# Editing a nanobody against a rheacalcin-2-like protein

The binder covers a mixed surface on a rheacalcin-2-like protein from Haliaeetus: an aromatic strand and its neighboring loops, the end of a helix, and a long loop rich in serines and acidic residues. All structures and binding outcomes here are computed, not measured.

Target sequence: MMGLTRTLSLGLLGCLLLVPWLHGQEPAACAWGWVPFEDGCYGFFPRELSWRRAEAFCQRFGMGTHLASVHSVEEHRAIISLLSSSHSSEDSEEEEDWDDGIWIGLHRPLGSRHWQWSDSSEVNYGSWHRQPGPRRRACAALQDAADFMMWYSDTCADRKPFICKSSA

Starting nanobody: EVQLVESGGGLVQPGGSLRLSCTASGMIDDILGMGWYRQAPGNQRELAATINIFRRTKYADSVKGRFTISRDKNTVYLQMNSLKPEDTAVYYCHLELVIGGSARANYWGQGTQVTVSS

A model of the two together, with the target as the first chain:
């Protein structure tokens, strides 16, 4: 009786079918020129826009696309890696400008006391160089002087390069 | 279409000065950085100076203190002072763009000759 052989054949086919299904699931591909990290896709735009215009620019890629939120040091480092140039084995530290930065999606809208991500995600991470006072509408940027590892607040009307993030 | 227009090269005596300029057209909102590389006869092209949109600069050791790079929008300048015969080379403007969010594209000028001799 070939019952053992049939059971073995059926079991092997079942395992093979399951293994391809598990390995056949690819992470969502990002659009051309965007970089994946975890469940997000990121783009860097060196053009200088006000925070509001940068957010509107990001949204033109779809309603799920905003100025980048940041939720961990690992995500923060992934964003910074987008900024390297072909000459960037070392940045010069001879020039320092506390006003130079890159917009991210954190802002404090008029009438709010709380910082909010433009994508409405939870504010659960921060890397402030200098915590701003509570008086004005403010927007957050990655600070060039800190190799973009620290955030600072600035006037939302200032024009900066920026980073967009879309959900995968 | 991206184009680079270089000017300012020429013949100069040792100890003299020249100012190179390079103006980019096309995709100027997408510039990440600009700079100058140089190539003497029989040598590989090497860095002279670069500047990025964050005004971070990098210089070859051989030109530090003598050359100054600066940028005004889509135009990059190289002020070359105390020129030496060793600075004789073709100087190429370099442009780095961000395309598609994170990809990089590199463009080169046609080059401008700098000759330092008596």
């Amino acid at each position: 009786m070939m019952g053992l052989t049939r059971t073995l054949s059926l079991g092997l086919l079942g395992c093979l079918l399951l293994v391809p299904w598990l390995h056949g699931q690819e992470p969502a591909a990002c659009a051309w020129g965007w970089v994946p990290f975890e469940d997000g896709c990121y783009g860097f735009f060196p053009r200088e826009l006000s925070w509001r215009r940068a957010e509107a620019f990001c949204q033109r890629f779809g309603m799920g696309t905003h100025l980048a939120s940041v939720h961990s040091v690992e995500e923060h480092r992934a964003i910074i890696s987008l900024l390297s140039s072909s000459h960037s084995s070392e940045d010069s530290e001879e020039e320092e400008d506390w006003d130079d930065g890159i917009w991210i999606g954190l802002h404090r809208p008029l009438g709010s006391r709380h910082w909010q991500w433009s994508d409405s995600s939870e504010v659960n991470y921060g890397s402030w160089h200098r915590q701003p006072g509570p008086r004005r509408r403010a927007c957050a940027a990655l600070q060039d002087a800190a190799d973009f590892m620290m955030w600072y607040s600035d006037t939302c009307a200032d024009r900066k390069p920026f980073i967009c993030k879309s959900s995968a | 279409e991206v184009q680079l227009v270089e000017s300012g090269g020429g013949l100069v005596q040792p100890g003299g000065s020249l100012r190179l300029s390079c103006t980019a057209s096309g995709m100027i909102d997408d510039i990440l950085g600009m700079g100058w590389y140089r190539q003497a006869p029989g040598n590989q092209r090497e860095l002279a100076a670069t500047i990025n949109i964050f005004r971070r600069t990098k210089y070859a050791d051989s030109v530090k203190g003598r050359f100054t790079i600066s940028r005004d929008k889509n135009t990059v300048y190289l002020q070359m002072n105390s020129l030496k015969p060793e600075d004789t080379a073709v100087y190429y403007c370099h442009l780095e763009l961000v395309i598609g969010g994170s990809a990089r594209a590199n463009y080169w000028g046609q080059g401008t000759q700098v000759t330092v001799s008596s």

Numbering runs sequentially along each chain, without an antibody scheme. Each trial edits the incumbent, the best design so far, and is compared with it.

## 1. F54L/G101L

This pair is predicted to be severely damaging, leaving no reliable binding pose. In the incumbent, CDR2's F54 rests against target I102, D144 and F148, while CDR3's G101 forms a backbone hydrogen bond with target F44. Leucine may underfill the first site or crowd the second; the trial cannot separate these effects.

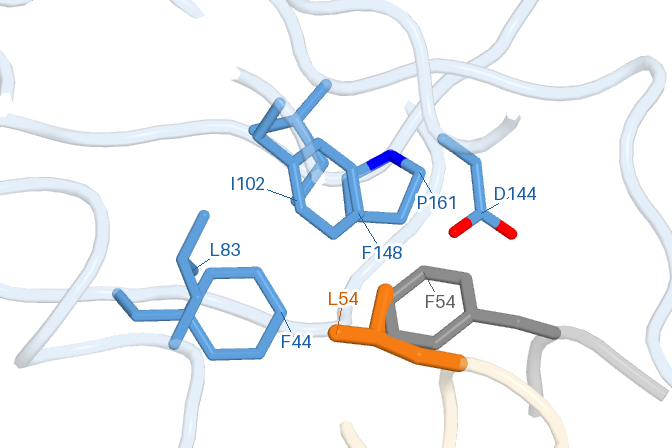
F54L near target I102, D144 and F148, with the old side chain gray, the new one orange and target residues blue. The close-ups each come from a single predicted structure, whose polar contacts are dashed; some don't hold up in repeat predictions, and the text doesn't count them.

## 2. G100F

G100F is predicted to be damaging. The CDR3 glycine grazes target W32, G33 and W34, and phenylalanine only grazes W32, adding bulk without real packing. Despite some new contacts elsewhere, binder D29 and H94 lose hydrogen bonds to target R47 and H87, suggesting that the ring shifts the fit.

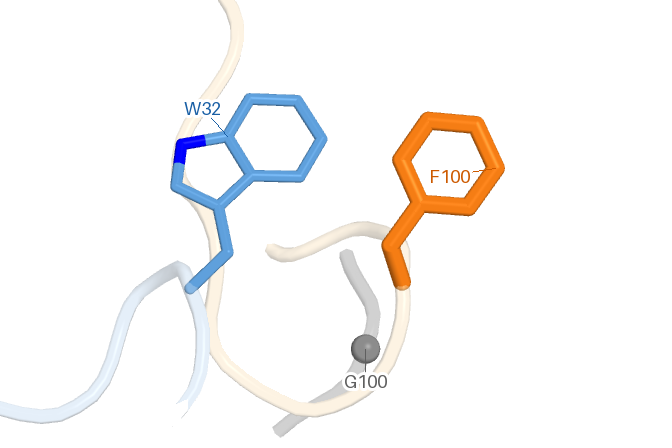
G100F beside target W32, with the old binder laid onto the new pose.

## 3. R104E

The prediction for R104E is severely damaging. This CDR3 arginine hydrogen-bonds to the backbone of target L82 and S84, where the helix ends. Backbone carbonyls there suit a positive hydrogen-bond donor. Glutamate is shorter, negative and cannot donate, which probably explains why no dependable pose remains.

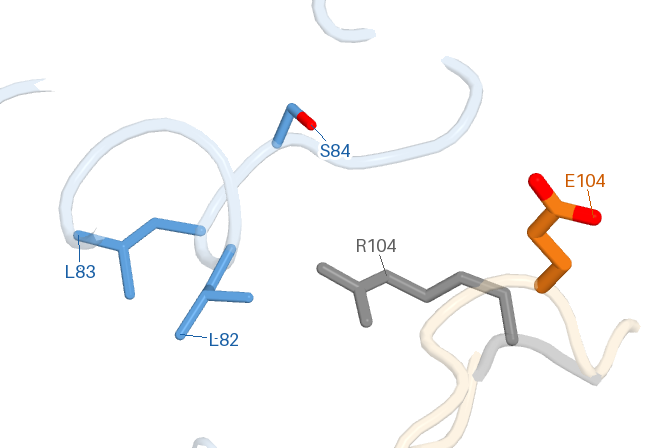
R104E near target L82, L83 and S84, with the variant laid onto the earlier pose.

## 4. R55G

R55G is predicted to be tolerated, with essentially no change. The CDR2 arginine forms salt bridges with target D97 and D100, whereas glycine makes no lasting contact. These bridges appear dispensable, perhaps because exposed charges are nearly as well served by water. With no gain, the incumbent stays.

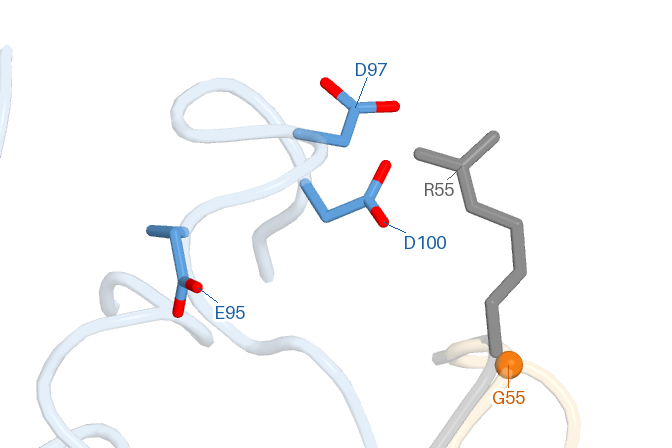
R55G near target E95, D97 and D100.

## 5. T50I

Isoleucine here is predicted to be severely damaging, and the model finds no convincing complex. CDR2's T50 sits against target H87, as does binder H94. A larger side chain without the hydroxyl may leave the histidine too little room or too nonpolar a setting.

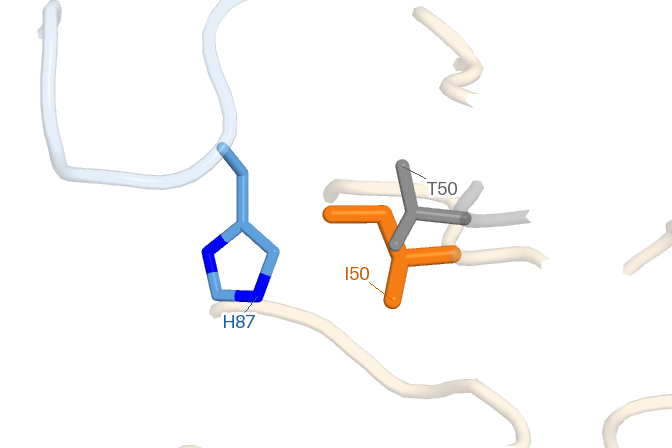
T50I beside target H87.

## 6. E96Y/G101S

Together these CDR3 edits are predicted to be severely damaging. Binder E96 hydrogen-bonds to the backbone of target S86, and binder G101 to that of target F44; the variant has no credible pose. Tyrosine's bulk could disturb the first contact, or even a small serine the second.

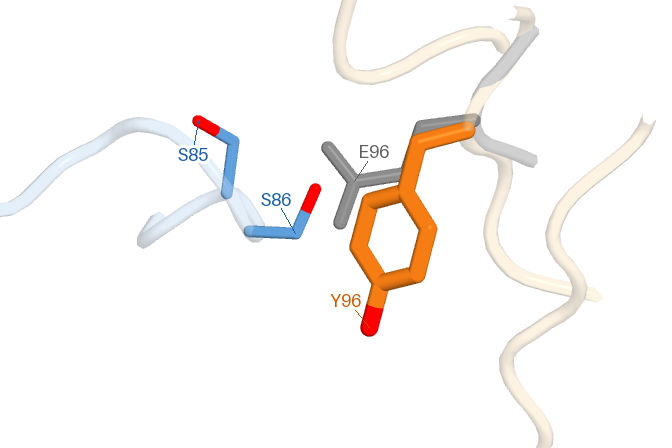
E96Y near target S85 and S86, with the variant laid onto the earlier pose.

## 7. G101D/N106K

Severely damaging is the prediction for this pair, again without a reliable pose. Binder N106 only brushes target S86, so suspicion falls on the charged side chain placed where binder G101 meets target F44. All three replacements of this glycine suggest a tight spot, although each comes with a second edit.

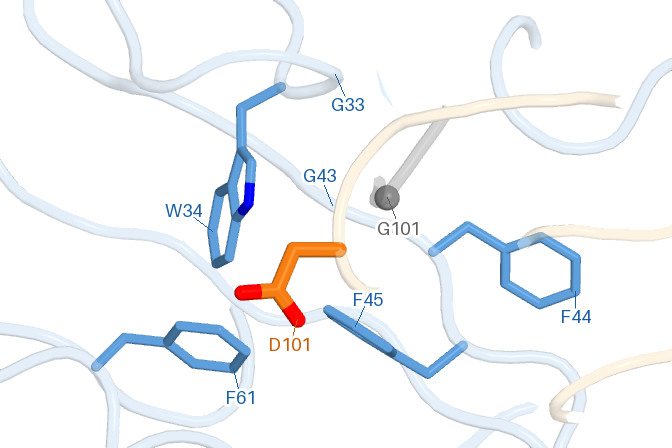
G101D near target G33, W34, F44 and F45, with the variant laid onto the earlier pose.

## 8. I31V/R55Y

The combination is predicted to be damaging. In CDR1, isoleucine and valine alike just reach target P46. Tyrosine at binder position 55 gives up the bridges to target D97 and D100 and finds no stable partner, while binder T50 loses its packing on target H87. Since glycine tolerates losing those bridges, tyrosine's bulk or the smaller valine is a likelier cause.

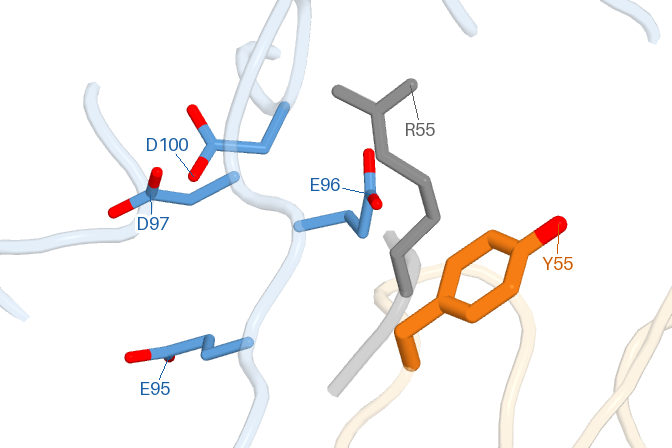
R55Y near target E95, E96, D97 and D100.

## 9. N52I/F54R

These CDR2 edits are predicted to be advantageous, and both enter the incumbent. Binder N52 has no consistent partner, but isoleucine packs against target H87. Arginine at position 54 leaves the phenylalanine's site, forming salt bridges with target E48 and D100 and a hydrogen bond to the backbone of R159, albeit near the like charge of K160. Binder I53 moves off target P46 and onto F148. Added packing and charge pairing could both contribute.

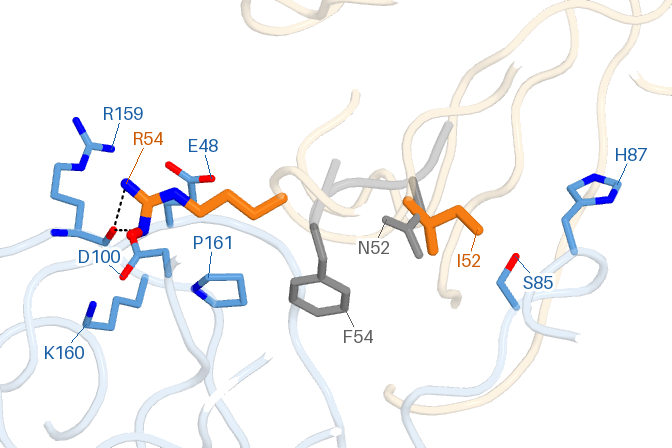
F54R and N52I, with target E48, H87, D100, R159 and K160.

## 10. R54E/V98I

This pair is predicted to be severely damaging, with no trustworthy pose. Glutamate puts a negative charge where binder R54 pairs with target E48 and D100, so repulsion is plausible. CDR3's V98 lies against target F44 and P46, where an extra methyl group might also fit poorly.

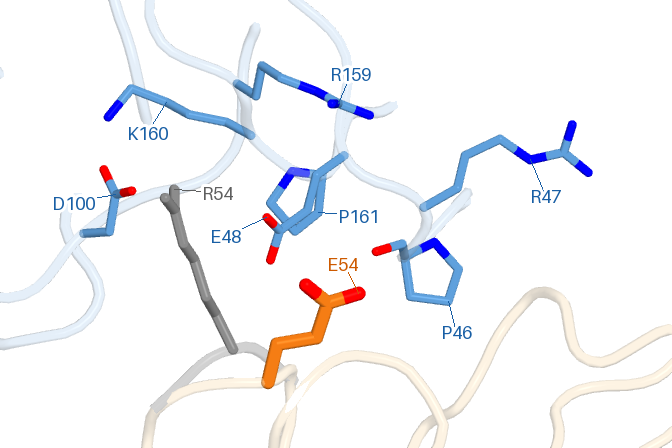
R54E near target E48, D100, R159 and K160, with the variant laid onto the earlier pose.

## 11. R54E/R55N

The result is again predicted to be severely damaging. Binder R54 and R55 both bridge to target D100 in the incumbent, and the variant, lacking both positive charges, has no settled pose. Position 55 accepts glycine in trial 4, so the charge reversal shared with trial 10 is the stronger suspect.

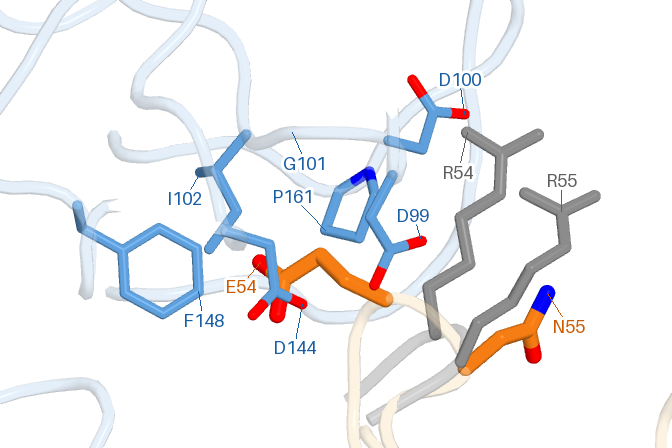
R54E and R55N near target D99, D100 and D144, with the variant laid onto the earlier pose.

## 12. I53L

I53L is predicted to be advantageous and is carried forward. The CDR2 isoleucine packs on target F148, whereas leucine lies against F44. Binder R54 also loses its close approach to target K160, while binder D29 slips off target R47. Size and hydrophobicity are unchanged, so the gain probably comes from shape: leucine branches farther from the backbone.

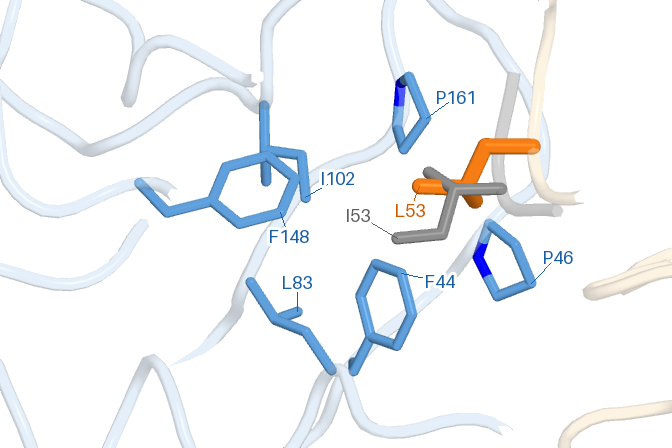
I53L among target F44, P46 and F148.

## 13. D29E/V98T

Although conservative, these edits are predicted to be severely damaging, and no reliable complex emerges. CDR1's D29 now makes only glancing contact with target R47, while binder V98 packs on target F44 and P46. Threonine would press a hydroxyl against that nonpolar patch, the likelier problem, though the longer glutamate cannot be excluded.

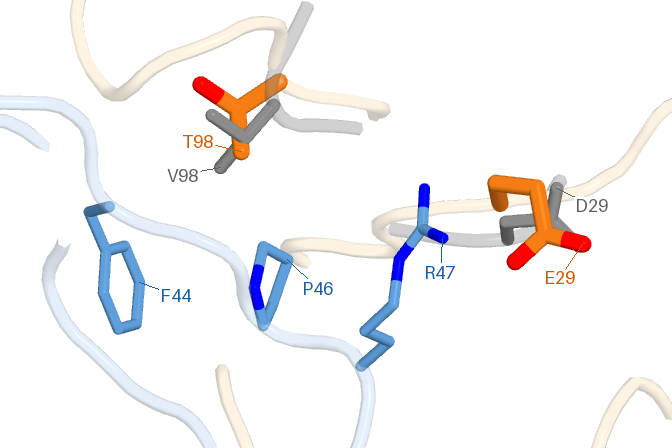
V98T and D29E, with target F44, P46 and R47.

## 14. R56S/T57N

The prediction for this CDR2 pair is severely damaging. Binder R56 forms salt bridges with target D144 and D147 and a hydrogen bond to the D144 backbone; serine merely skims target E95 and E96. Binder T57 lightly touches the acidic loop, and asparagine holds no contact. Losing the arginine's network is the most plausible cause, though it is not tested alone.

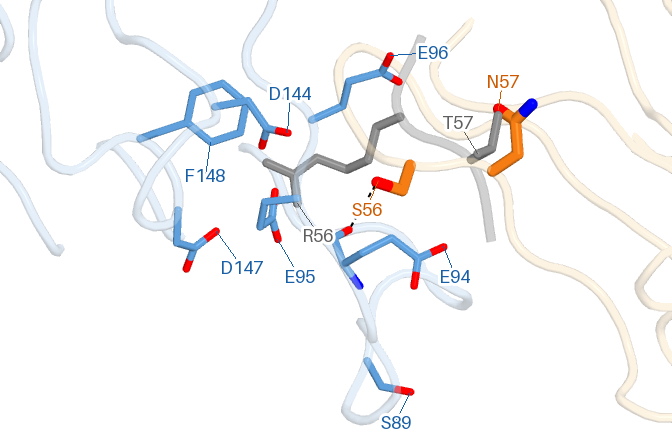
R56S and T57N near target E95, E96, D144 and D147.

## 15. R55K/A103I

This pair is predicted to be advantageous, and both edits are kept. Binder R55 by now rests on target W98, whereas lysine only brushes D97 and D100. In CDR3, A103 packs on target W32, and the larger isoleucine covers G33 as well. Binder D29 and H94 regain packing on target R47 and H87. The wider nonpolar contact may explain the gain, but neither edit is isolated.

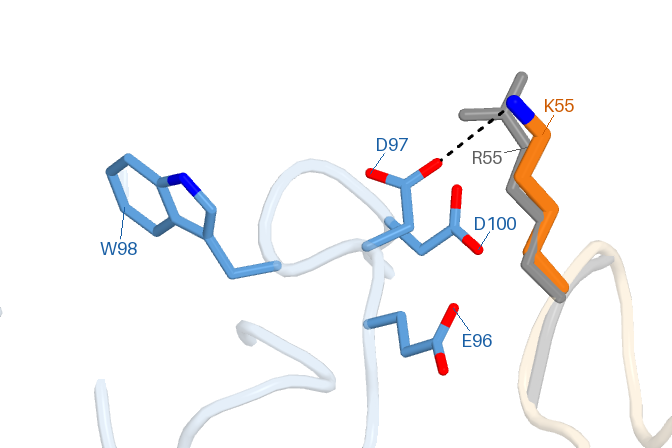
R55K near target D97, W98 and D100.

## The best design

The best design carries N52I/I53L/F54R/R55K/A103I. It is predicted to bind far better than the starting nanobody, with a confidently modelled interface.

Final sequence: EVQLVESGGGLVQPGGSLRLSCTASGMIDDILGMGWYRQAPGNQRELAATIILRKRTKYADSVKGRFTISRDKNTVYLQMNSLKPEDTAVYYCHLELVIGGSIRANYWGQGTQVTVSS

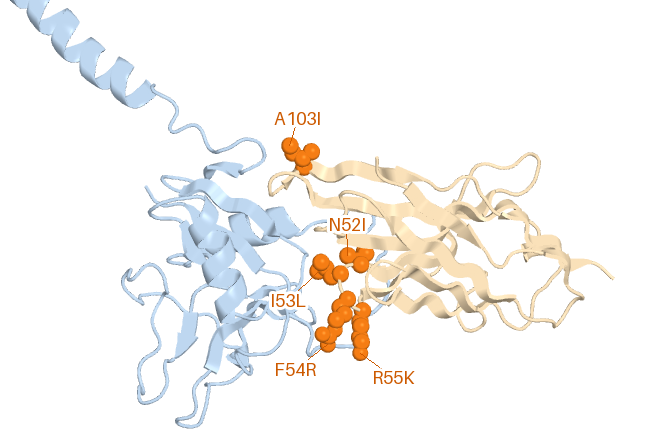
The whole final complex, with the target pale blue, the binder pale orange and side chains that differ from the start as orange spheres.

## What this target wants

The predictions favor well-fitted aliphatic side chains on the target's aromatic surface: binder L53 on F44, V98 on F44 and P46, and I99 and I103 on W32. Binder G100, G101 and S102 make backbone hydrogen bonds to target W34, F44 and G33, and both glycines appear best left alone. Target H87 is surrounded by binder Y37, T50, I52 and H94, with threonine preferred to isoleucine at position 50.

Among polar contacts, the predictions favor arginine at binder 104 for the helix end and at 56 for target D144 and D147. Binder R54 suits the acidic surroundings of target E48, though only its packing persists in the final model. Binder D30 pairs with target R47, and binder E96 hydrogen-bonds to target S86. Position 55 needs no salt bridge.

The predictions disfavor acidic residues at binder 104 and probably 54, bulk at 100, and, on evidence from paired edits only, any side chain at 101 or a departure from valine at 98.